Student: Which surface of the target does this nanobody cover?

Tutor: A largely hydrophobic patch of strands and neighbouring loops on a bacterial Tail Collar domain protein, reached mainly by CDR3. All structures and binding effects here are inferred by computation, not observed.

Student: The target sequence is: MDCPILGMIKLFPFSYIPYGWAACNGSIINIQSNAALYSLLGTQFGGNGSTTFGLPDLRGAELDSNTVYCIAIQGIYPQRQ

The starting nanobody is: QVQLQESGGGLVQAGGSLRLSCAASGHTFSRLPMGWFRQAPGKEREFVGAISSIGGITSYADSVKDRFTISRDNAKNTVYLEMNNLKPEDTAVYYCAALRLFVEGPTPSKLVDYWGQGTQVTVSS

Folding the sequences together gives this model.
């Protein structure tokens, strides 16, 4: 069982999104429960920057219609060099 | 704020090898995933491969898998594309790209933050 890097994006079958991942569907989510992810994304994908921020919306970018891009909402914080 | 300059392109015979370099200017290079895209005449720009900001995690298009290798040197602010066993269909302008997020899989171009100027690679038969 590998721990993903927080904020990385992967393609998954649309019927199987693993725990700790969310679909890249433009959802607006709470900063309070996702502070580490917010520190990586900011508001570049939406949200008010006070209580909410957005996930990327990558729907339609998939080469295979049976897949969905997902972002890791749990995982190892990427460290700077 | 990041500027990207590719080098190392040129003419090569089929089966040959080239190494592309992409020099980045900007203090945030080590925090950015980096990628390579290419555009053949009359075609859309397509994903070639990407490398994460940490851990050296790489992702490649199926058409180049096992022939191309991406690496990075954060001390030199440079990303590399080693191209082996080149084919005429690899002929294209190759673009370095700084990515907003690392994708394990084809990277949509909407996630590209900065594009390089491009370098021509021509593979003769």
């Amino acid at each position: 069982m590998d721990c993903p890097i927080l904020g990385m994006i992967k393609l998954f079958p649309f019927s199987y999104i693993p725990y700790g991942w969310a679909a890249c569907n433009g959802s607006i989510i709470n900063i309070q429960s996702n502070a580490a992810l917010y520190s990586l994304l900011g508001t570049q994908f939406g949200g008010n920057g006070s209580t909410t921020f957005g996930l990327p919306d990558l729907r339609g970018a998939e080469l295979d219609s049976n897949t969905v891009y997902c972002i890791a909402i749990q995982g190892i914080y990427p460290q700077r060099q | 704020q990041v500027q990207l300059q590719e080098s190392g392109g040129g003419l090569v015979q089929a089966g040959g090898s080239l190494r592309l370099s992409c020099a980045a200017s900007g203090h945030t290079f080590s925090r950015l995933p980096m990628g390579w895209f290419r555009q053949a005449p009359g075609k859309e720009r397509e994903f070639v491969g990407a490398i994460s900001s940490i851990g050296g995690i790489t992702s490649y298009a199926d058409s180049v898998k096992d022939r191309f290798t991406i690496s990075r040197d954060n001390a030199k602010n440079t990303v590399y594309l080693e191209m082996n066993n080149l084919k005429p269909e690899d002929t294209a302008v190759y673009y370095c790209a700084a990515l907003r997020l690392f994708v394990e899989g084809p990277t949509p171009s909407k996630l590209v933050d900065y594009w390089g100027q491009g370098t021509q690679v021509t593979v003769s038969s």

Numbering is sequential along each chain, and each step mutates the template, the best nanobody so far. Where does F102A with P106M belong: stronger binder, weaker, or unchanged?

Tutor: Much weaker, by prediction. In the template's CDR3, Phe102 packs on target Met8 and pairs backbones with Ile9, while Pro106 touches Leu63 and hydrogen-bonds through its backbone to Tyr69. The variant has no reliable pose, and either mutation could be responsible.

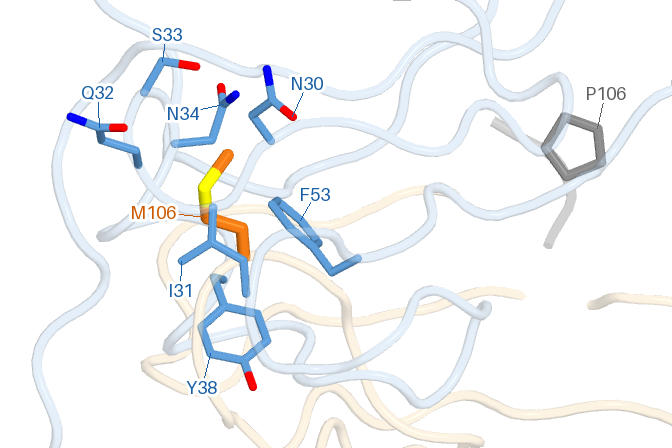
P106M overlaid on the template's pose, with target Asn30, Tyr38 and Phe53; old side chains are gray, new ones orange and target residues blue. Only one of the repeated predictions is pictured each time, with dashes for its possible hydrogen bonds; the description keeps to bonds found in a majority of the models.

Student: Would one expect E104H to bind less well than the template?

Tutor: Yes, far weaker binding is expected. Glu104 lies against target Met8 and Lys10, with a backbone hydrogen bond to Ile9. Histidine yields no trustworthy pose, so contacts cannot explain the drop.

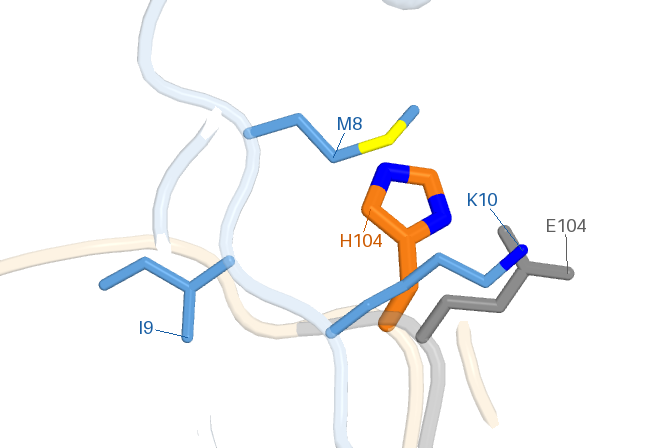
E104H with target Met8, Ile9 and Lys10.

Student: Which describes I54V with L101R, a stronger binder or a weaker one?

Tutor: A much weaker one is predicted, with no dependable pose. Ile54 in CDR2 rests on target Pro78, and Leu101 on Ile9 and Phe45. Burying a charge among those hydrophobic residues is plausibly costly, though the shorter valine may contribute.

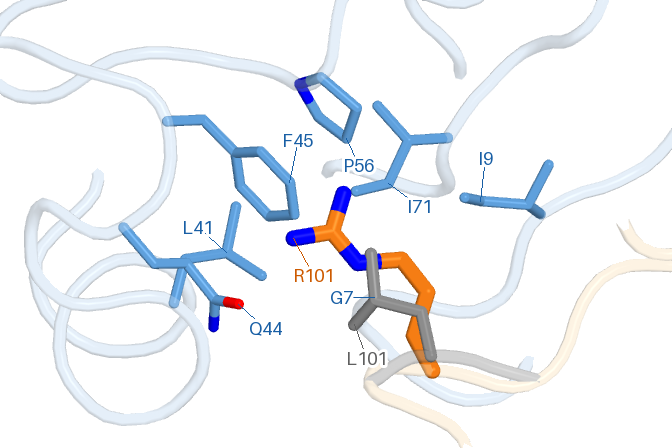
L101R overlaid on the template's pose, with target Ile9, Leu41 and Phe45.

Student: Does S30Q with L111P tend to improve or spoil binding?

Tutor: It is predicted to spoil it badly, leaving the pose uncertain. Ser30 in CDR1 has no steady contact, whereas Leu111 covers target Phe45 and Leu58. Proline could remove that packing and bend CDR3, but its effect isn't isolated.

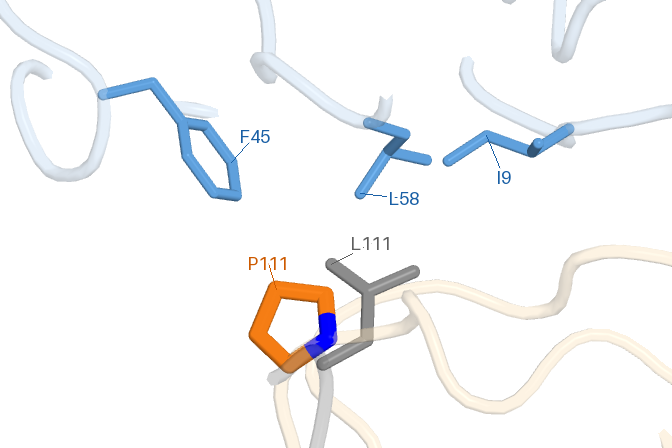
L111P overlaid on the template's pose, with target Ile9, Phe45 and Leu58.

Student: Could P106D boost affinity?

Tutor: No, predicted affinity falls sharply, and no clear pose emerges. Proline's ring probably both shapes the loop and suits target Leu63; a flexible, charged aspartate offers neither advantage.

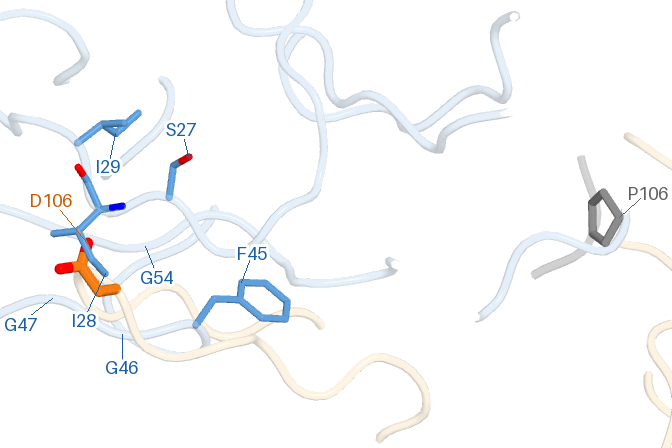
P106D overlaid on the template's pose, with target Ile28, Ile29 and Phe45.

Student: How would you classify R100K: stronger, weaker, or unchanged?

Tutor: Stronger, as modelled, so it becomes the template. Lys100 keeps arginine's hydrogen bond to target Gln44 and adds packing on Phe45. Its slimmer tip may let the hydrocarbon stem settle against that ring.

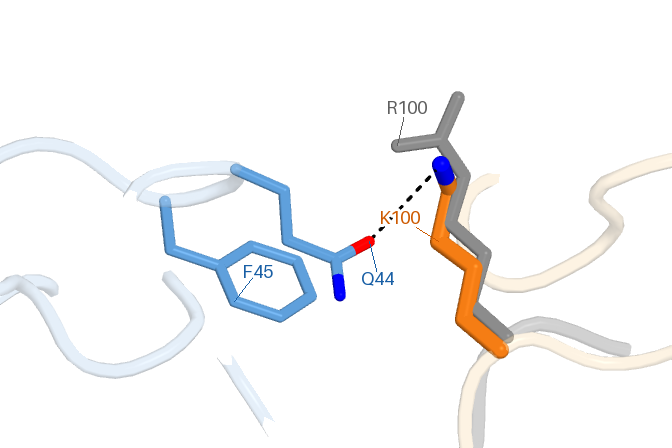
R100K with target Gln44 and Phe45.

Student: Should we anticipate weaker binding from F102N?

Tutor: No, better binding is predicted, and it carries forward. Like phenylalanine, Asn102 touches target Met8 and pairs backbones with Ile9. Binder Ile57 now reaches Met8, Pro106 reaches Leu11, and Leu111 reaches Ile9, although Val103 leaves Tyr69. The smaller side chain may allow a closer fit.

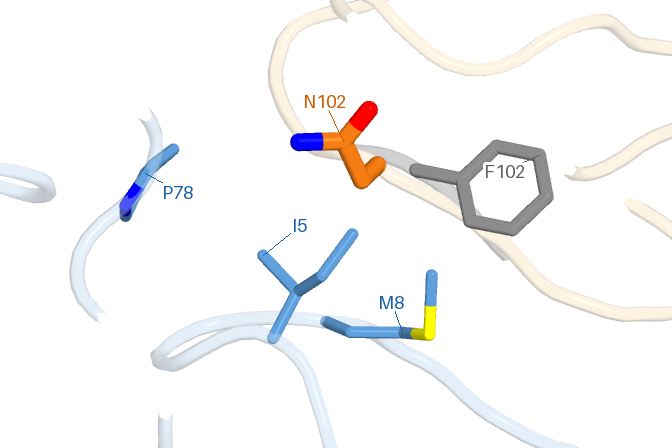
F102N with target Ile5, Met8 and Pro78.

Student: Is V103F with L111W the stronger or weaker binder?

Tutor: Weaker by far in the prediction, with no convincing pose. Val103 and Leu111 both sit on target Ile9, and Leu111 also on Leu58. Large aromatic rings may overcrowd this shared space, though either alone might be to blame.

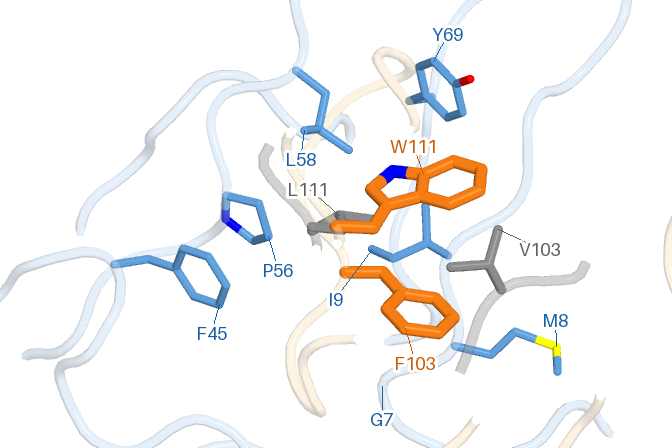
V103F and L111W overlaid on the template's pose, with target Ile9, Phe45 and Leu58.

Student: Does S52F with K110R help or harm binding?

Tutor: It is computed to help, and both mutations join the template. Ser52 has no lasting contact, while Phe52 covers target Ile5 and Met8. Arg110 retains lysine's packing on Leu58 and hydrogen bond to the Asp57 backbone, and its branched tip also bonds to the Arg59 backbone. Binder Ile57 loses Met8 and Pro106 loses Leu11. Either mutation could supply the gain.

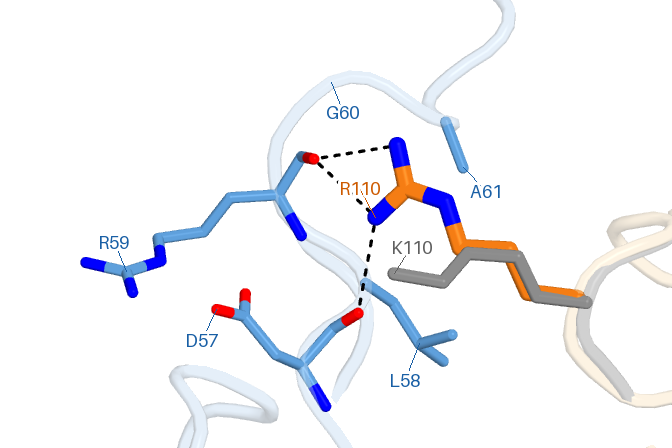
K110R with target Asp57, Leu58 and Arg59.

Student: Might I54R with N102L raise affinity?

Tutor: No, modelled affinity drops steeply. Ile54 packs on target Ile5 and Pro78, but arginine only grazes Gln79 and Arg80, a like charge. Leu102 keeps asparagine's contacts, yet binder Phe52 loses Ile5 and Met8, and Arg31 loses Gln81. Disturbed CDR2 packing is a plausible cause, arising from either mutation.

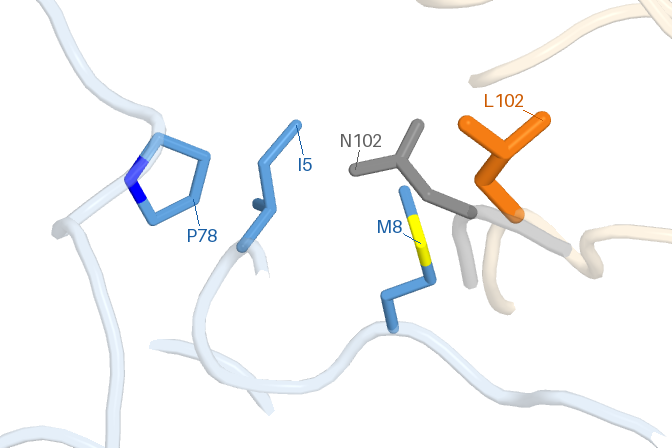
N102L with target Ile5, Met8 and Pro78.

Student: Which bin takes T107S: stronger, weaker, or unchanged?

Tutor: Much weaker, by prediction, without a reliable pose. Thr107 only brushes target Tyr69, so contacts don't explain it. Its branched side chain may steady the loop between binder Pro106 and Pro108.

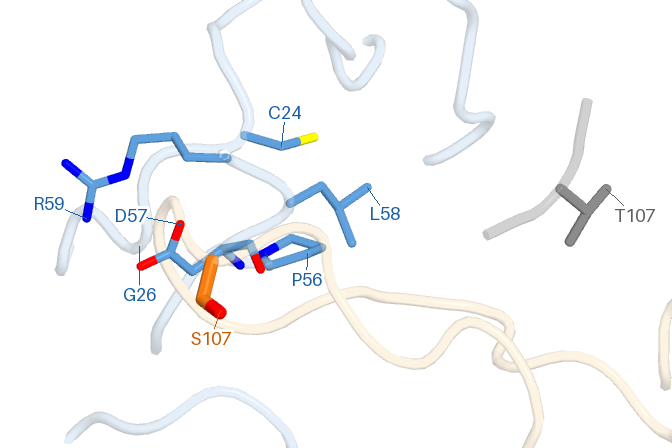
T107S overlaid on the template's pose, with target Asp57, Leu58 and Arg59.

Student: Would you expect I54S with P108D to bind less well?

Tutor: Yes, a large loss is expected. Ser54 gives up isoleucine's hold on target Ile5 and Pro78. Asp108 stays on Leu58 but trades proline's Tyr69 contact for Ala61. Binder Leu101 also leaves Leu41, and Asn102 leaves Met8. Both mutations put polar groups on hydrophobic surface, so both may cost something.

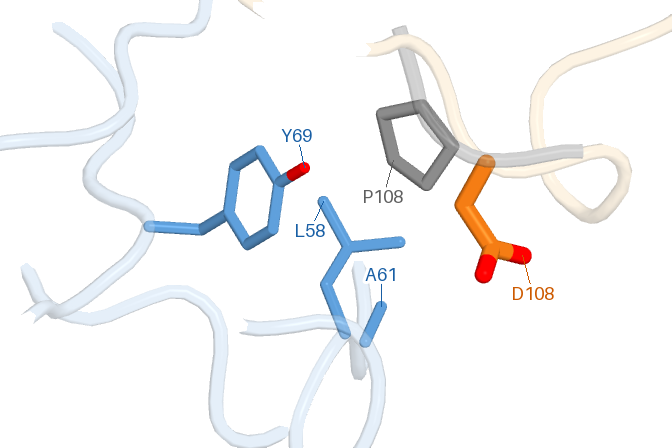
P108D with target Leu58, Ala61 and Tyr69.

Student: Is R31G with S53P better described as stronger or weaker?

Tutor: Far weaker, as computed. Arg31 packs on target Gln81, while glycine merely skims it and Arg80. Pro53 loses serine's faint touch on Pro78. Binder Ile54 comes off Ile5 and Pro78, suggesting a reshaped CDR2, a loss apparently not offset by Pro106 gaining Leu11 and Pro108 gaining Ala61.

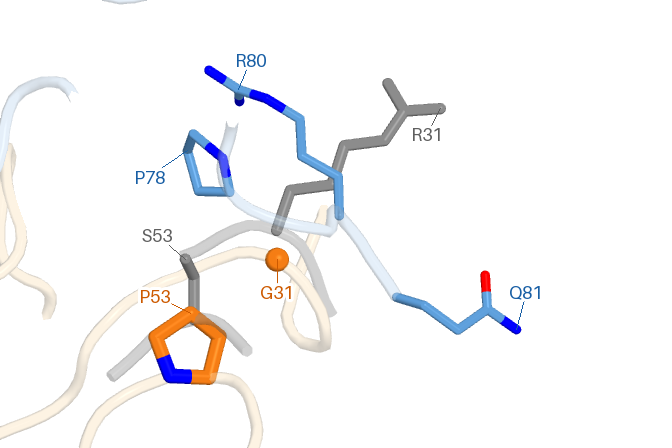
R31G and S53P with target Pro78, Arg80 and Gln81.

Student: Is F29R with E104Y likely to improve binding or spoil it?

Tutor: Predicted binding improves, and both carry forward. Phe29 has no steady contact, and Arg29 hardly touches target Gln81. Tyr104 gives up glutamate's Met8 packing and the salt bridge it makes with Lys10 in this template, but keeps the Ile9 backbone bond and lies against Lys10. Binder Ile54 gains Gln79, and Pro106 regains Leu11. The salt bridge thus seems dispensable, though the credit can't be divided.

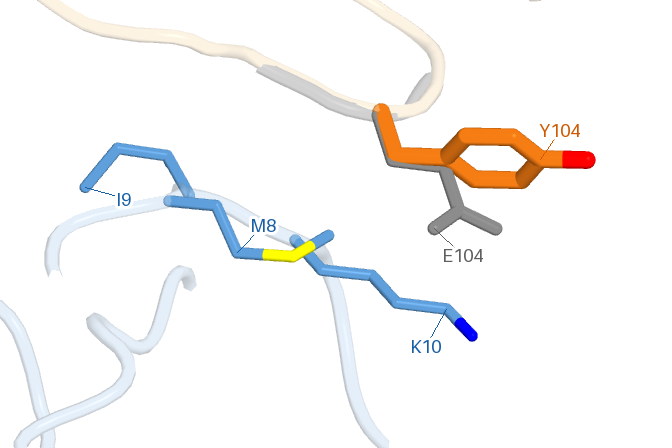
E104Y with target Met8, Ile9 and Lys10.

Student: Could R31K strengthen binding?

Tutor: No, predicted binding stays about level, so the template keeps Arg31. Neither residue holds the target steadily here, and binder Ile54's loss of Gln79 seems to matter little.

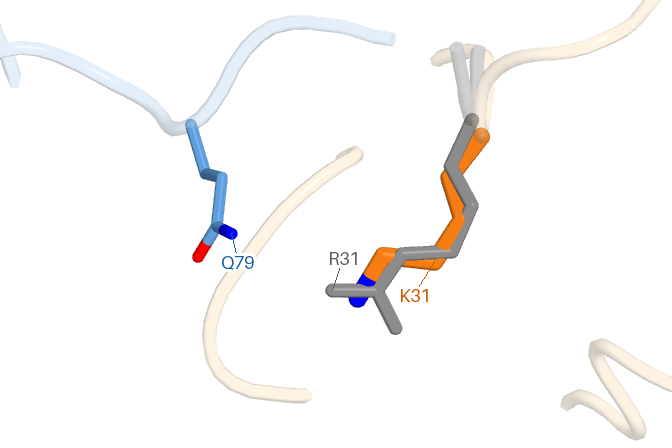
R31K with target Gln79.

Student: And I54F with L101F: stronger, weaker, or unchanged?

Tutor: Much weaker in the prediction, and the pose shifts. Phe54 keeps target Pro78 but loses Ile5 and Gln79. Phe101 stays on Ile9 and Phe45, trading Leu41 for Pro56 and Leu58. New contacts form, including a backbone bond from binder Gly55 to Gln79, but Phe52 loses Ile5, Lys100 loses Phe45, and Asn102 loses Met8. The added bulk may displace the nanobody.

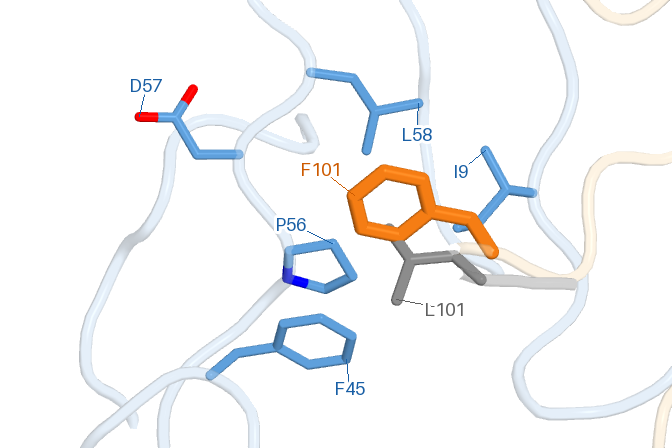
L101F, with the old binder overlaid on the new pose, and target Ile9, Phe45, Pro56 and Leu58.

Student: Which design is best overall?

Tutor: The template carrying F29R, S52F, R100K, F102N, E104Y and K110R. It is predicted to bind far better than the start, with a confidently modelled interface.

Its sequence is: QVQLQESGGGLVQAGGSLRLSCAASGHTRSRLPMGWFRQAPGKEREFVGAIFSIGGITSYADSVKDRFTISRDNAKNTVYLEMNNLKPEDTAVYYCAALKLNVYGPTPSRLVDYWGQGTQVTVSS

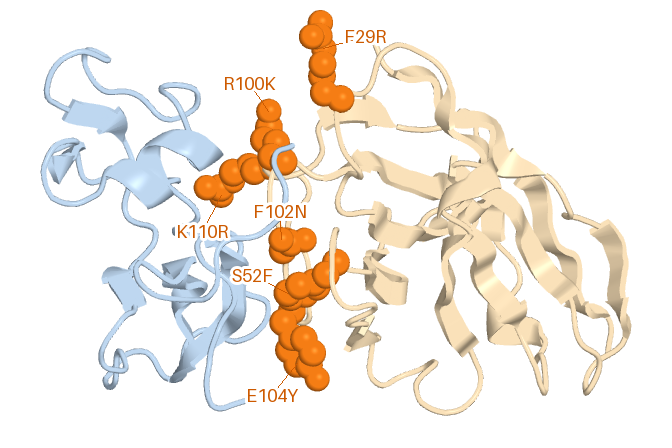
The final complex, target pale blue and binder pale orange, with side chains that differ from the start as orange spheres.

Student: What does this target want from a binder?

Tutor: The predictions favor a CDR3 that pairs backbones with target Ile9 through positions 102 and 104, where asparagine and tyrosine serve well. Around these, they favor aliphatic Leu101, Val103 and Leu111 over the target's Ile9, Leu41, Phe45 and Leu58, and an intact Pro106, Thr107, Pro108 stretch beside Leu63 and Tyr69. At the edges, Lys100 lies on target Phe45, Arg110 bonds to the backbone of Asp57 and Arg59, and hydrophobic Phe52 and Ile54 cover Ile5, Met8 and Pro78.

They disfavor Asp106, Ser107 and His104 individually. On the less direct evidence of paired mutations, they also argue against replacing Ile54 or placing charge, proline or large rings among those aliphatic CDR3 positions.